# Side-chain swaps in a minibinder against Stage V sporulation protein AE

The target is Stage V sporulation protein AE from the Terrabacteria group, possibly a single domain of it.

Target sequence: MDHQRRKVIVVTDGDQVAQEALEQVAKRIHGRVISLSAGNPTHLSGPELVKLIHRAKYDPVIVMFDDCGNAKEGFGERALRYVANHESIEVIGAIAVASNCMKSRGTPVHMALDCHGNVISHPVDKYGKPQYNEELRIYGDTVEILNAIQIPIIIGIGDVGKMRRYDYYKIGAPVTTKAIKLLLDIYQKNTGIVDI

Starting binder: SADYYIRRMQRYANAAARAFRRFRRRRDDDDDDSDEDEEFEFRVRSIRRRMRRALRLARNADEEEKVVFFLAMLQAYRYLRRLLRRRR

The predicted pose of the binder on its target:
């Protein structure tokens, strides 16, 4: 039981396009998306999310958060903190999704992918366009919930399933797919290398 | 920039060295030596050697591989800090 923690990936995007894109990704990685966390996921509490995560048949379990201007209320942060601190859950990483929110403090990330899937050490905007000469942070209306917990792998990308069609969900959301596959590959390599 | 991950890895390697030196100074001042203490220090040195190796390999790696080595070092550093904290 205690070594059977569910592996969770958090995505800071939850609109319908993001949901459809992530469902395509989940098929390709043999994982599961918690679709009920889409839209306004702030209405799902931490305990509710944990129950849904445990119902998923496959790891990783992708959980969407979209806090559409409610970040100051802290509900999404509290739900995420509960999930991340739950003994049966391991948040192995997050996808920080850029959006047009100029008032955001943003969140630091470990890397970004541009709209062509290249790994870069610069932020990207919602189109996946590199923003040179800026700190490696992602800005958006939801990304700040990630600051509530320490997450081992955070990858910044543009708008899930879009990016001027570079991430079009009907062709399999290739940038988002690569981000999540890379996150999983790094996680697996780190578990094998450090072996602590 | 091209050196971003290398600079961060160097910072973590240096931070690990400083943390371990501070830990050893406190123990040398106040403690008995024991087999458990020696085994603990060997374990810490092993983690630090792996961190230094990751940095050496990263210098010749492409950007994606550099990130892999960087995240491995960061995870090892965070674990090292927890071990040193719990032992105090």
């Amino acid at each position: 039981m205690d070594h059977q923690r569910r592996k969770v990936i958090v995505v800071t995007d939850g609109d319908q396009v993001a949901q459809e894109a992530l469902e395509q990704v989940a098929k390709r990685i043999h994982g599961r998306v918690i679709s009920l966390s889409a839209g306004n996921p702030t209405h799902l509490s931490g305990p509710e999310l944990v129950k849904l995560i445990h119902r998923a048949k496959y790891d990783p379990v992708i959980v969407m958060f979209d806090d559409c201007g409610n970040a100051k209320e802290g509900f999404g942060e509290r739900a995420l903190r509960y999930v991340a601190n739950h003994e049966s859950i391991e948040v192995i990483g997050a996808i920080a999704v850029a959006s047009n929110c100029m008032k955001s403090r943003g969140t630091p990330v470990h890397m970004a992918l541009d709209c062509h899937g290249n790994v870069i050490s610069h932020p990207v905007d919602k189109y996946g366009k590199p923003q040179y000469n800026e700190e490696l942070r992602i800005y958006g209306d939801t990304v700040e919930i990630l600051n509530a917990i320490q997450i081992p792998i955070i990858i910044g990308i543009g708008d899930v399933g879009k990016m001027r069609r570079y991430d079009y969900y009907k062709i399999g959301a290739p940038v988002t797919t690569k981000a999540i596959k890379l996150l999983l590959d790094i996680y697996q390599k780190n578990t094998g290398i450090v072996d602590i | 920039s091209a050196d971003y991950y290398i600079r961060r890895m160097q910072r973590y390697a240096n931070a690990a060295a400083r943390a371990f030196r501070r830990f050893r100074r406190r123990r040398d001042d106040d403690d008995d030596d024991s087999d458990e203490d020696e085994e603990f220090e060997f374990r810490v040195r092993s983690i630090r050697r792996r961190m230094r190796r990751a940095l050496r390999l990263a210098r010749n790696a492409d950007e994606e591989e550099k990130v892999v080595f960087f995240l491995a070092m960061l995870q090892a550093y965070r674990y090292l800090r927890r071990l040193l904290r719990r032992r105090r």

All structures and effects described here come from computation, and none from experiment.

## Binder helix 1 and its neighbours

Trial 1 combines Y4W and F70L and is predicted to be strongly deleterious. Binder Tyr4, in helix 1, rests against target Ser121 and Leu136, while Phe70, in helix 3, grazes target His110. The variant cannot be placed reliably on the target. Tryptophan may be too bulky here, but either swap could be responsible.

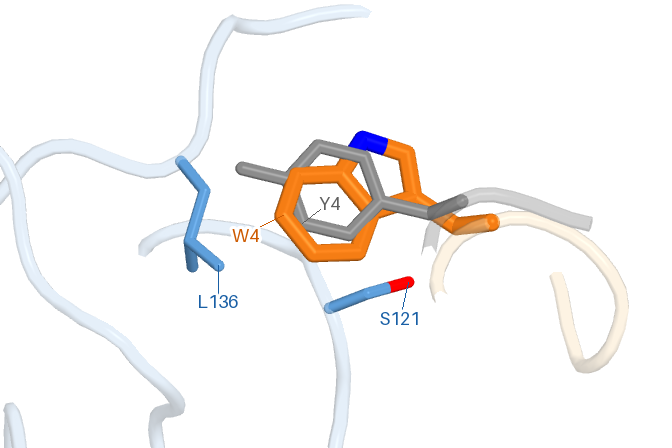
Y4W beside target Ser121 and Leu136, with the old side chain gray, the new one orange and target residues blue. Each close-up shows one of several predicted models, with close polar atoms joined by dashes; the text follows the consensus of the predictions, so the two can differ.

Trial 2, A13V with N14H, is predicted to be neutral. Neither helix 1 position makes lasting contact with the target before or after, which probably explains the indifference. The starting design remains the incumbent.

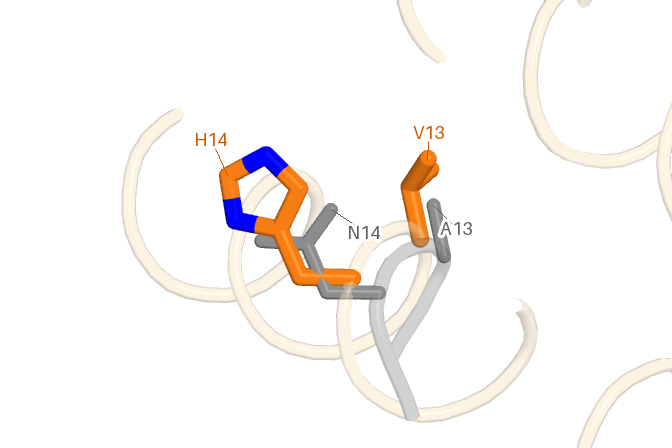
A13V and N14H, with no target residue near enough to draw.

## Helix 3 and the flanking contacts

In trial 3, E64W and V67T are predicted to be highly deleterious. Binder Glu64 lies against target Val119 and Leu182 and forms a salt bridge with Lys178, while Val67 meets target Met111. The swaps remove that charge and put a hydroxyl beside a nonpolar side chain, and no dependable pose emerges.

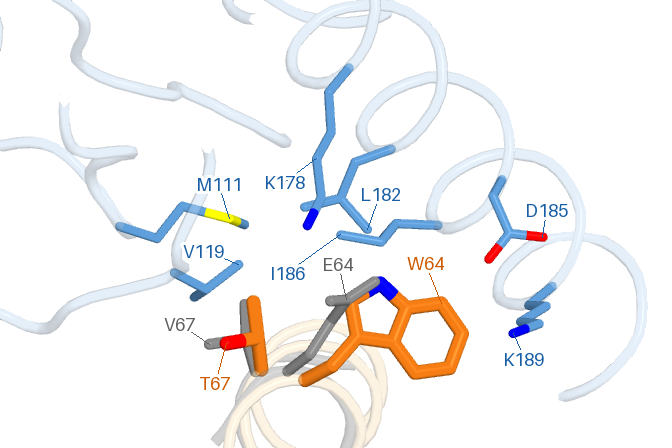
E64W and V67T laid onto the earlier pose, with target Met111, Val119, Lys178 and Leu182 among the residues drawn.

Trial 4 pairs V67A with A72L and is predicted to be strongly beneficial. The smaller Ala67 still touches target Met111. Ala72 only brushed target Asn190 and Val194, whereas Leu72 settles against Lys189, Asn190 and Ile193 on a target helix. Binder Glu63 also trades its contact with target Val119 for a hydrogen bond to Ser121. Leucine plausibly fills an empty space and alanine may ease crowding, though their contributions cannot be separated. Both enter the incumbent.

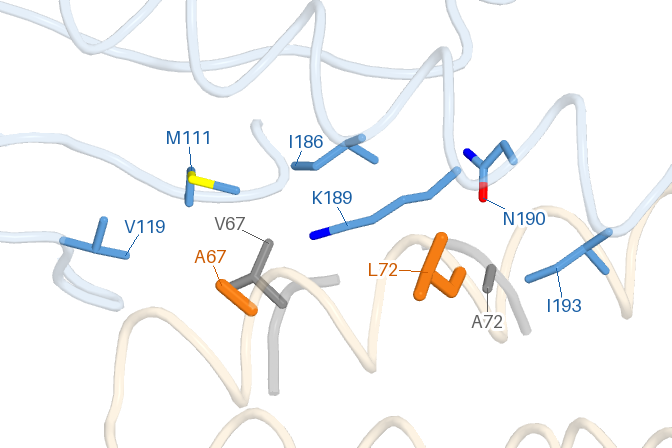
A72L and V67A near target Met111, Lys189, Asn190 and Ile193.

Y5I and E64L, in trial 5, are predicted to be severely deleterious. Binder Tyr5 touches target Ser121 and hydrogen-bonds to the His110 backbone, and Glu64 pairs with target Lys178. Aliphatic side chains can supply neither polar interaction, which may be why the modelled placement becomes uncertain.

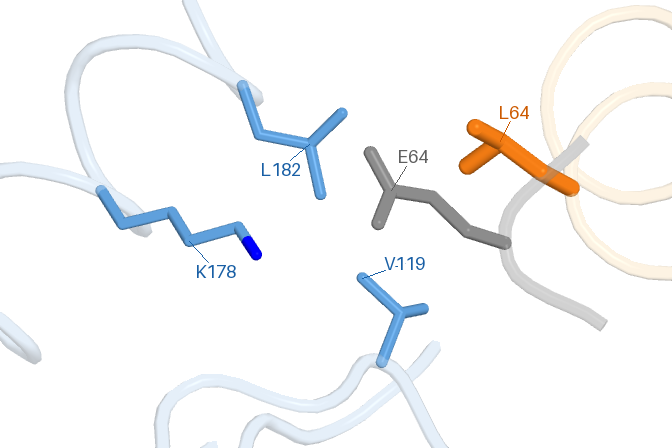
E64L near target Val119, Lys178 and Leu182.

Trial 6 introduces Y4L and R50S, and the effect is predicted to be strongly deleterious. The binder adopts a different pose, in which Leu4 loses the tyrosine's contacts with target Ser121 and Leu136. In helix 2, Ser50 still touches target Ile193, as arginine did. This suggests that the ring at position 4 helps orient the binder, although R50S may contribute.

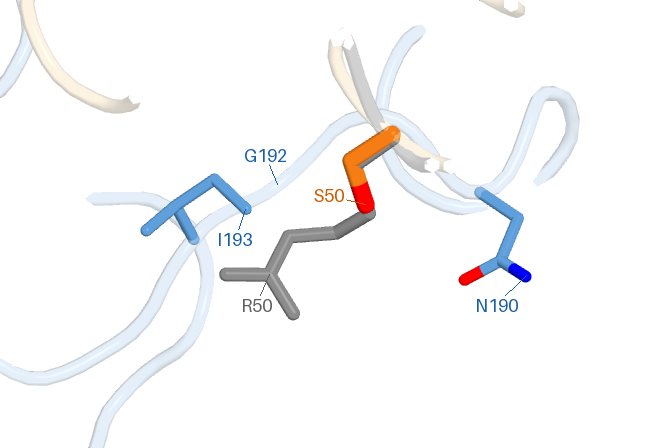
R50S near target Asn190, Gly192 and Ile193, with the old binder laid onto the new pose.

For trial 7, L72I with R78Y is predicted to be highly deleterious. Ile72 keeps target Lys189 but loses Asn190 and Ile193, perhaps because branching close to the backbone changes its reach. Arg78 skimmed target His110, Ile151 and Pro152, and Tyr78 merely skims Gln150. A new hydrogen bond from binder Tyr5 to the target Ile120 backbone does not compensate.

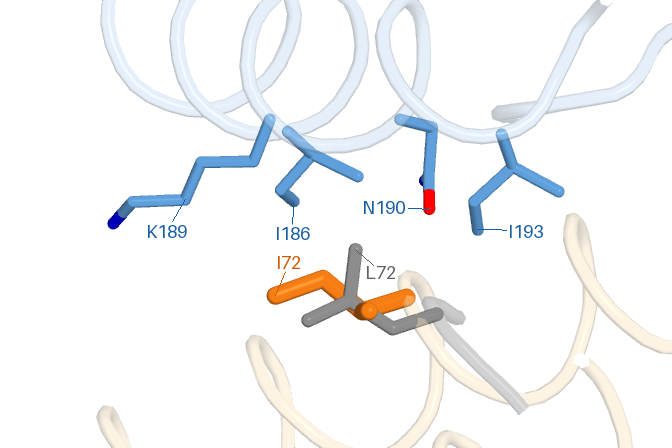
L72I beside target Ile186, Lys189, Asn190 and Ile193.

Trial 8, E64Y plus A67M, is likewise predicted to be strongly deleterious. Tyrosine cannot reproduce the salt bridge to target Lys178, and methionine adds bulk where alanine already reaches target Met111. Either could account for the lack of a trustworthy pose.

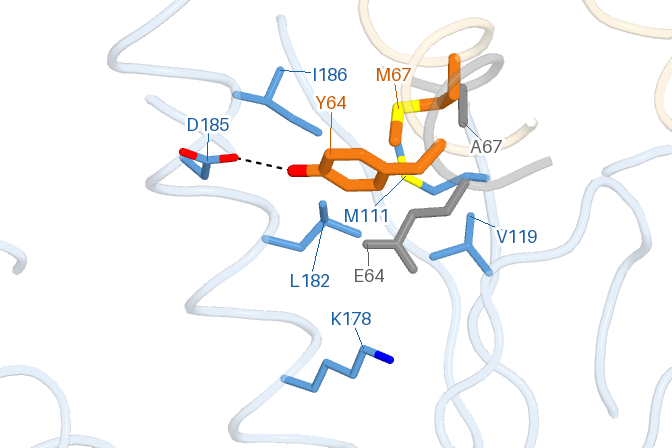
E64Y and A67M near target Met111, Val119, Lys178 and Leu182.

The swaps in trial 9, E63L and L72W, are predicted to be deleterious, though less drastically. Leu63 touches target Ile120 in place of the glutamate's hydrogen bond to Ser121. Trp72 retains target Ile193 but loses Lys189 and Asn190, and binder Arg50 lets go of Ile193. The large, rigid ring seems to follow this surface less well than leucine.

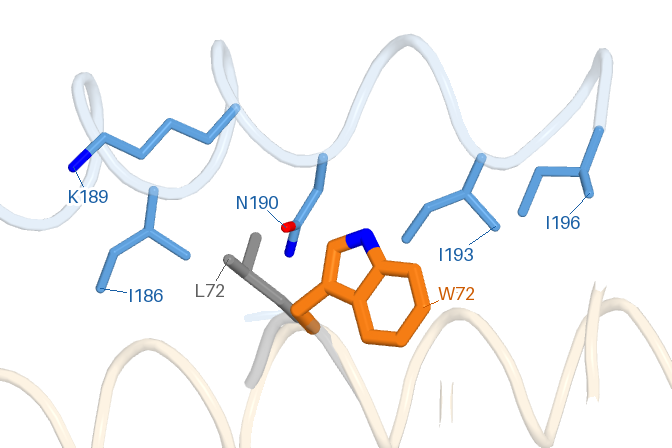
L72W near target Lys189, Asn190, Ile193 and Ile196.

Trial 10 makes E64V and A67D and is predicted to be severely deleterious, with no settled binding arrangement. Valine gives up the pairing with target Lys178, while aspartate brings a charge next to target Met111, where shedding its water would probably be costly.

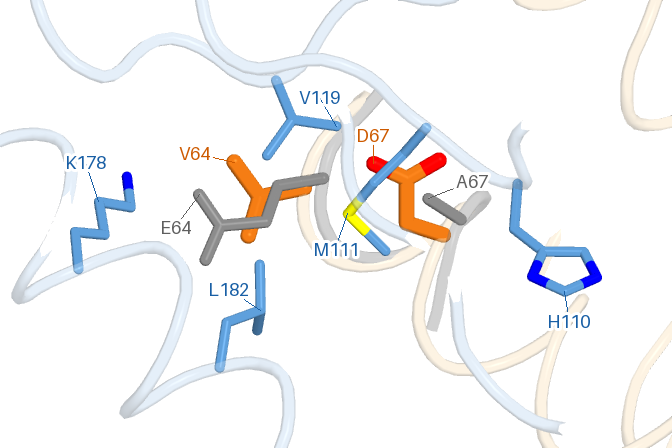
E64V and A67D laid onto the earlier pose, near target His110, Met111, Val119, Lys178 and Leu182.

In trial 11, R50L together with E64K is predicted to be strongly deleterious. Binder Arg50 had leaned on target Ile193, and Glu64 had attracted target Lys178. The variant has no reliable placement. Repulsion between the lysines is a plausible cause, but the effect of Leu50 alone is unknown.

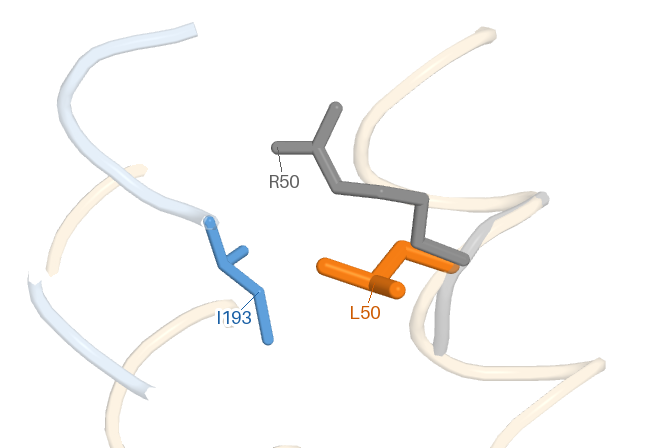
R50L beside target Ile193, with the variant laid onto the earlier pose.

L71K and R78M make up trial 12 and are predicted to be highly deleterious. Binder Leu71 nestles among target His110, Ile153 and Ile186, whereas Arg78 only brushes the target. The pose becomes uncertain, most likely because lysine carries a charge into a largely hydrophobic patch.

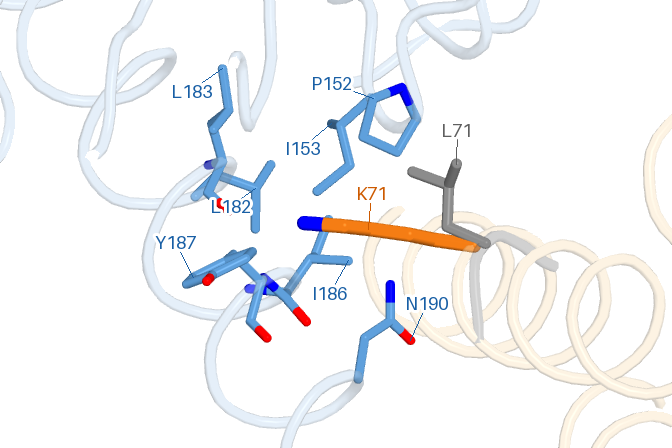
L71K laid onto the earlier pose, with target Pro152, Ile153, Leu182 and Ile186 among its neighbours.

Trial 13, E64D with L72M, is predicted to be strongly deleterious despite the conservative chemistry. Aspartate keeps the charge but may be too short to reach target Lys178. Flexible methionine may fit target Lys189, Asn190 and Ile193 less snugly than leucine. With no credible pose, neither idea can be checked.

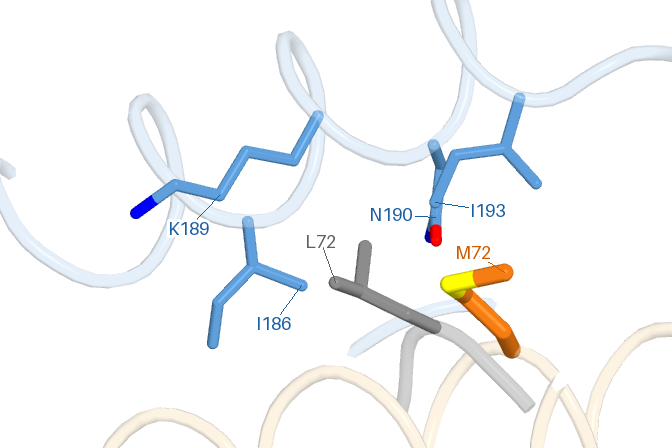
L72M near target Ile186, Lys189, Asn190 and Ile193.

## Along the length of helix 3

Trial 14 brings in M73V and Q75L and is predicted to be beneficial. Binder position 73 has no persistent target contact either way. Leu75 keeps the glutamine's contacts with target Pro152 and Asn190 and adds Ile153, so better hydrophobic coverage is the likelier explanation, though Q75L is not tested alone. Binder Tyr5 now lies against target Ile120 and hydrogen-bonds to its backbone instead of that of His110, while Glu63 loses its bond to target Ser121. Both swaps join the incumbent.

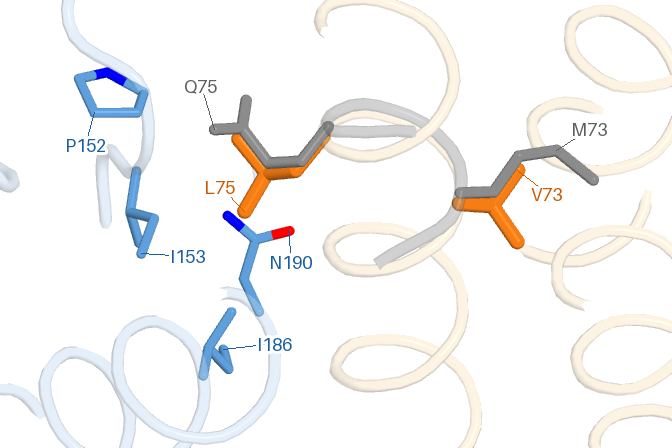
Q75L and M73V, with target Pro152, Ile153, Ile186 and Asn190.

In trial 15, S46I and A67L are predicted to be strongly deleterious. Leu67 extends beyond target Met111 to Ile120 and Ser121. Helix 2 gains contacts too: Ile46, unlike serine, reaches target Ile196, as does binder Arg43, while Ile47 meets target Val194 and Arg50 bonds to the target Gly192 backbone. However, binder Tyr4 loses target Ser121 and Leu136, and Tyr5 loses its bond to target Ile120. Leu67 may be wedging helix 1 away, at a cost the added contacts do not repay.

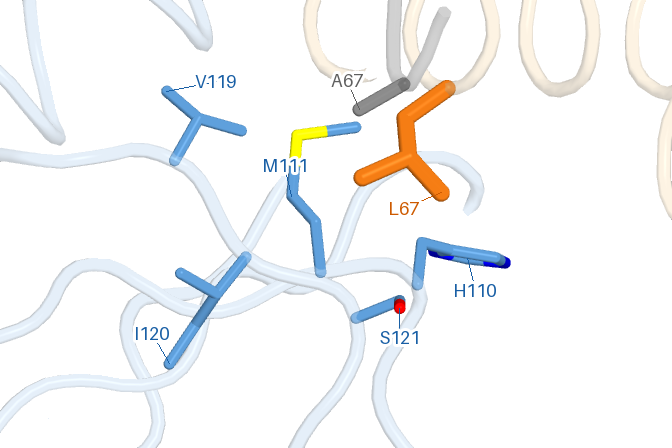
A67L near target His110, Met111, Val119, Ile120 and Ser121.

Trial 16 combines E64D and L74A and is predicted to be severely deleterious, leaving no convincing pose. Binder Leu74 only grazes target His110, whereas Glu64 engages target Val119, Leu182 and Lys178. The result echoes trial 13 and points to the shortened acid, although Leu74 could also support the binder's fold.

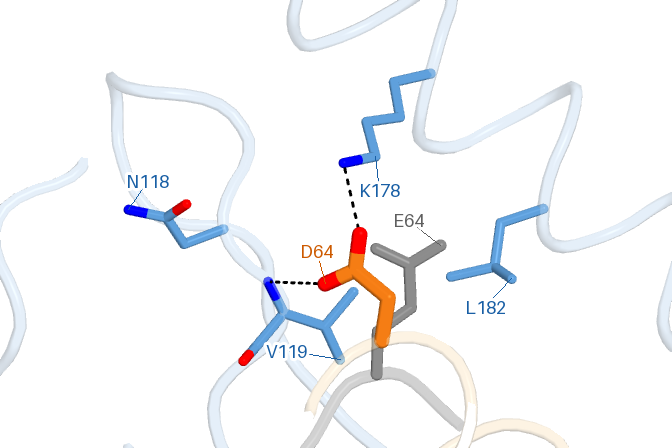
E64D near target Asn118, Val119, Lys178 and Leu182.

## The whole interface

The best design is the incumbent from trial 14, carrying V67A, A72L, M73V and Q75L. It is predicted to be far better than the start, and its interface is modelled with confidence.

Final binder: SADYYIRRMQRYANAAARAFRRFRRRRDDDDDDSDEDEEFEFRVRSIRRRMRRALRLARNADEEEKAVFFLLVLLAYRYLRRLLRRRR

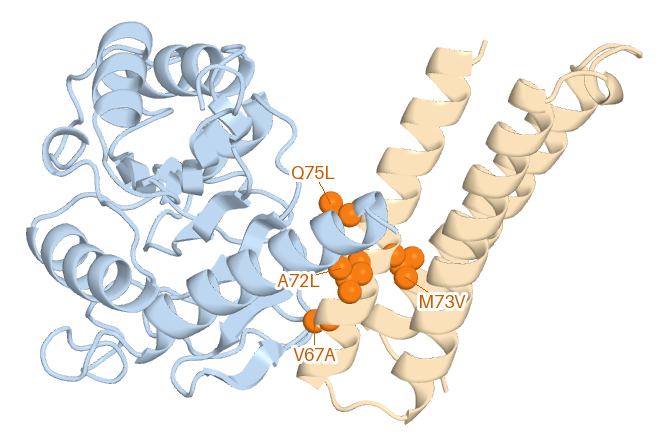
The final complex, with the target pale blue, the binder pale orange and side chains that differ from the start as orange spheres.

The predictions favor a mostly hydrophobic face on binder helix 3. Val68 and Leu71 cover target Ile186, Leu71 and Leu75 meet target Ile153, and Leu72 lies along target Lys189 and Asn190. Binder Phe70 and Leu71 also contact target His110. Position 67 appears best kept small and nonpolar beside target Met111.

Around this face, the predictions favor glutamate at binder position 64, long enough to pair with target Lys178 while touching Val119 and Leu182. Every variant replacing it fares far worse, though each carries another swap. They also favor keeping binder Tyr4 against target Ser121 and Leu136, Tyr5 bonded to the target Ile120 backbone, and Arg50 against target Ile193.

The changes to avoid, as inferred from these paired swaps, are charge at binder positions 67 or 71, bulk at 67, substitutes for Glu64 or Leu72, and extra helix 2 contacts that come at the expense of the helix 1 tyrosines.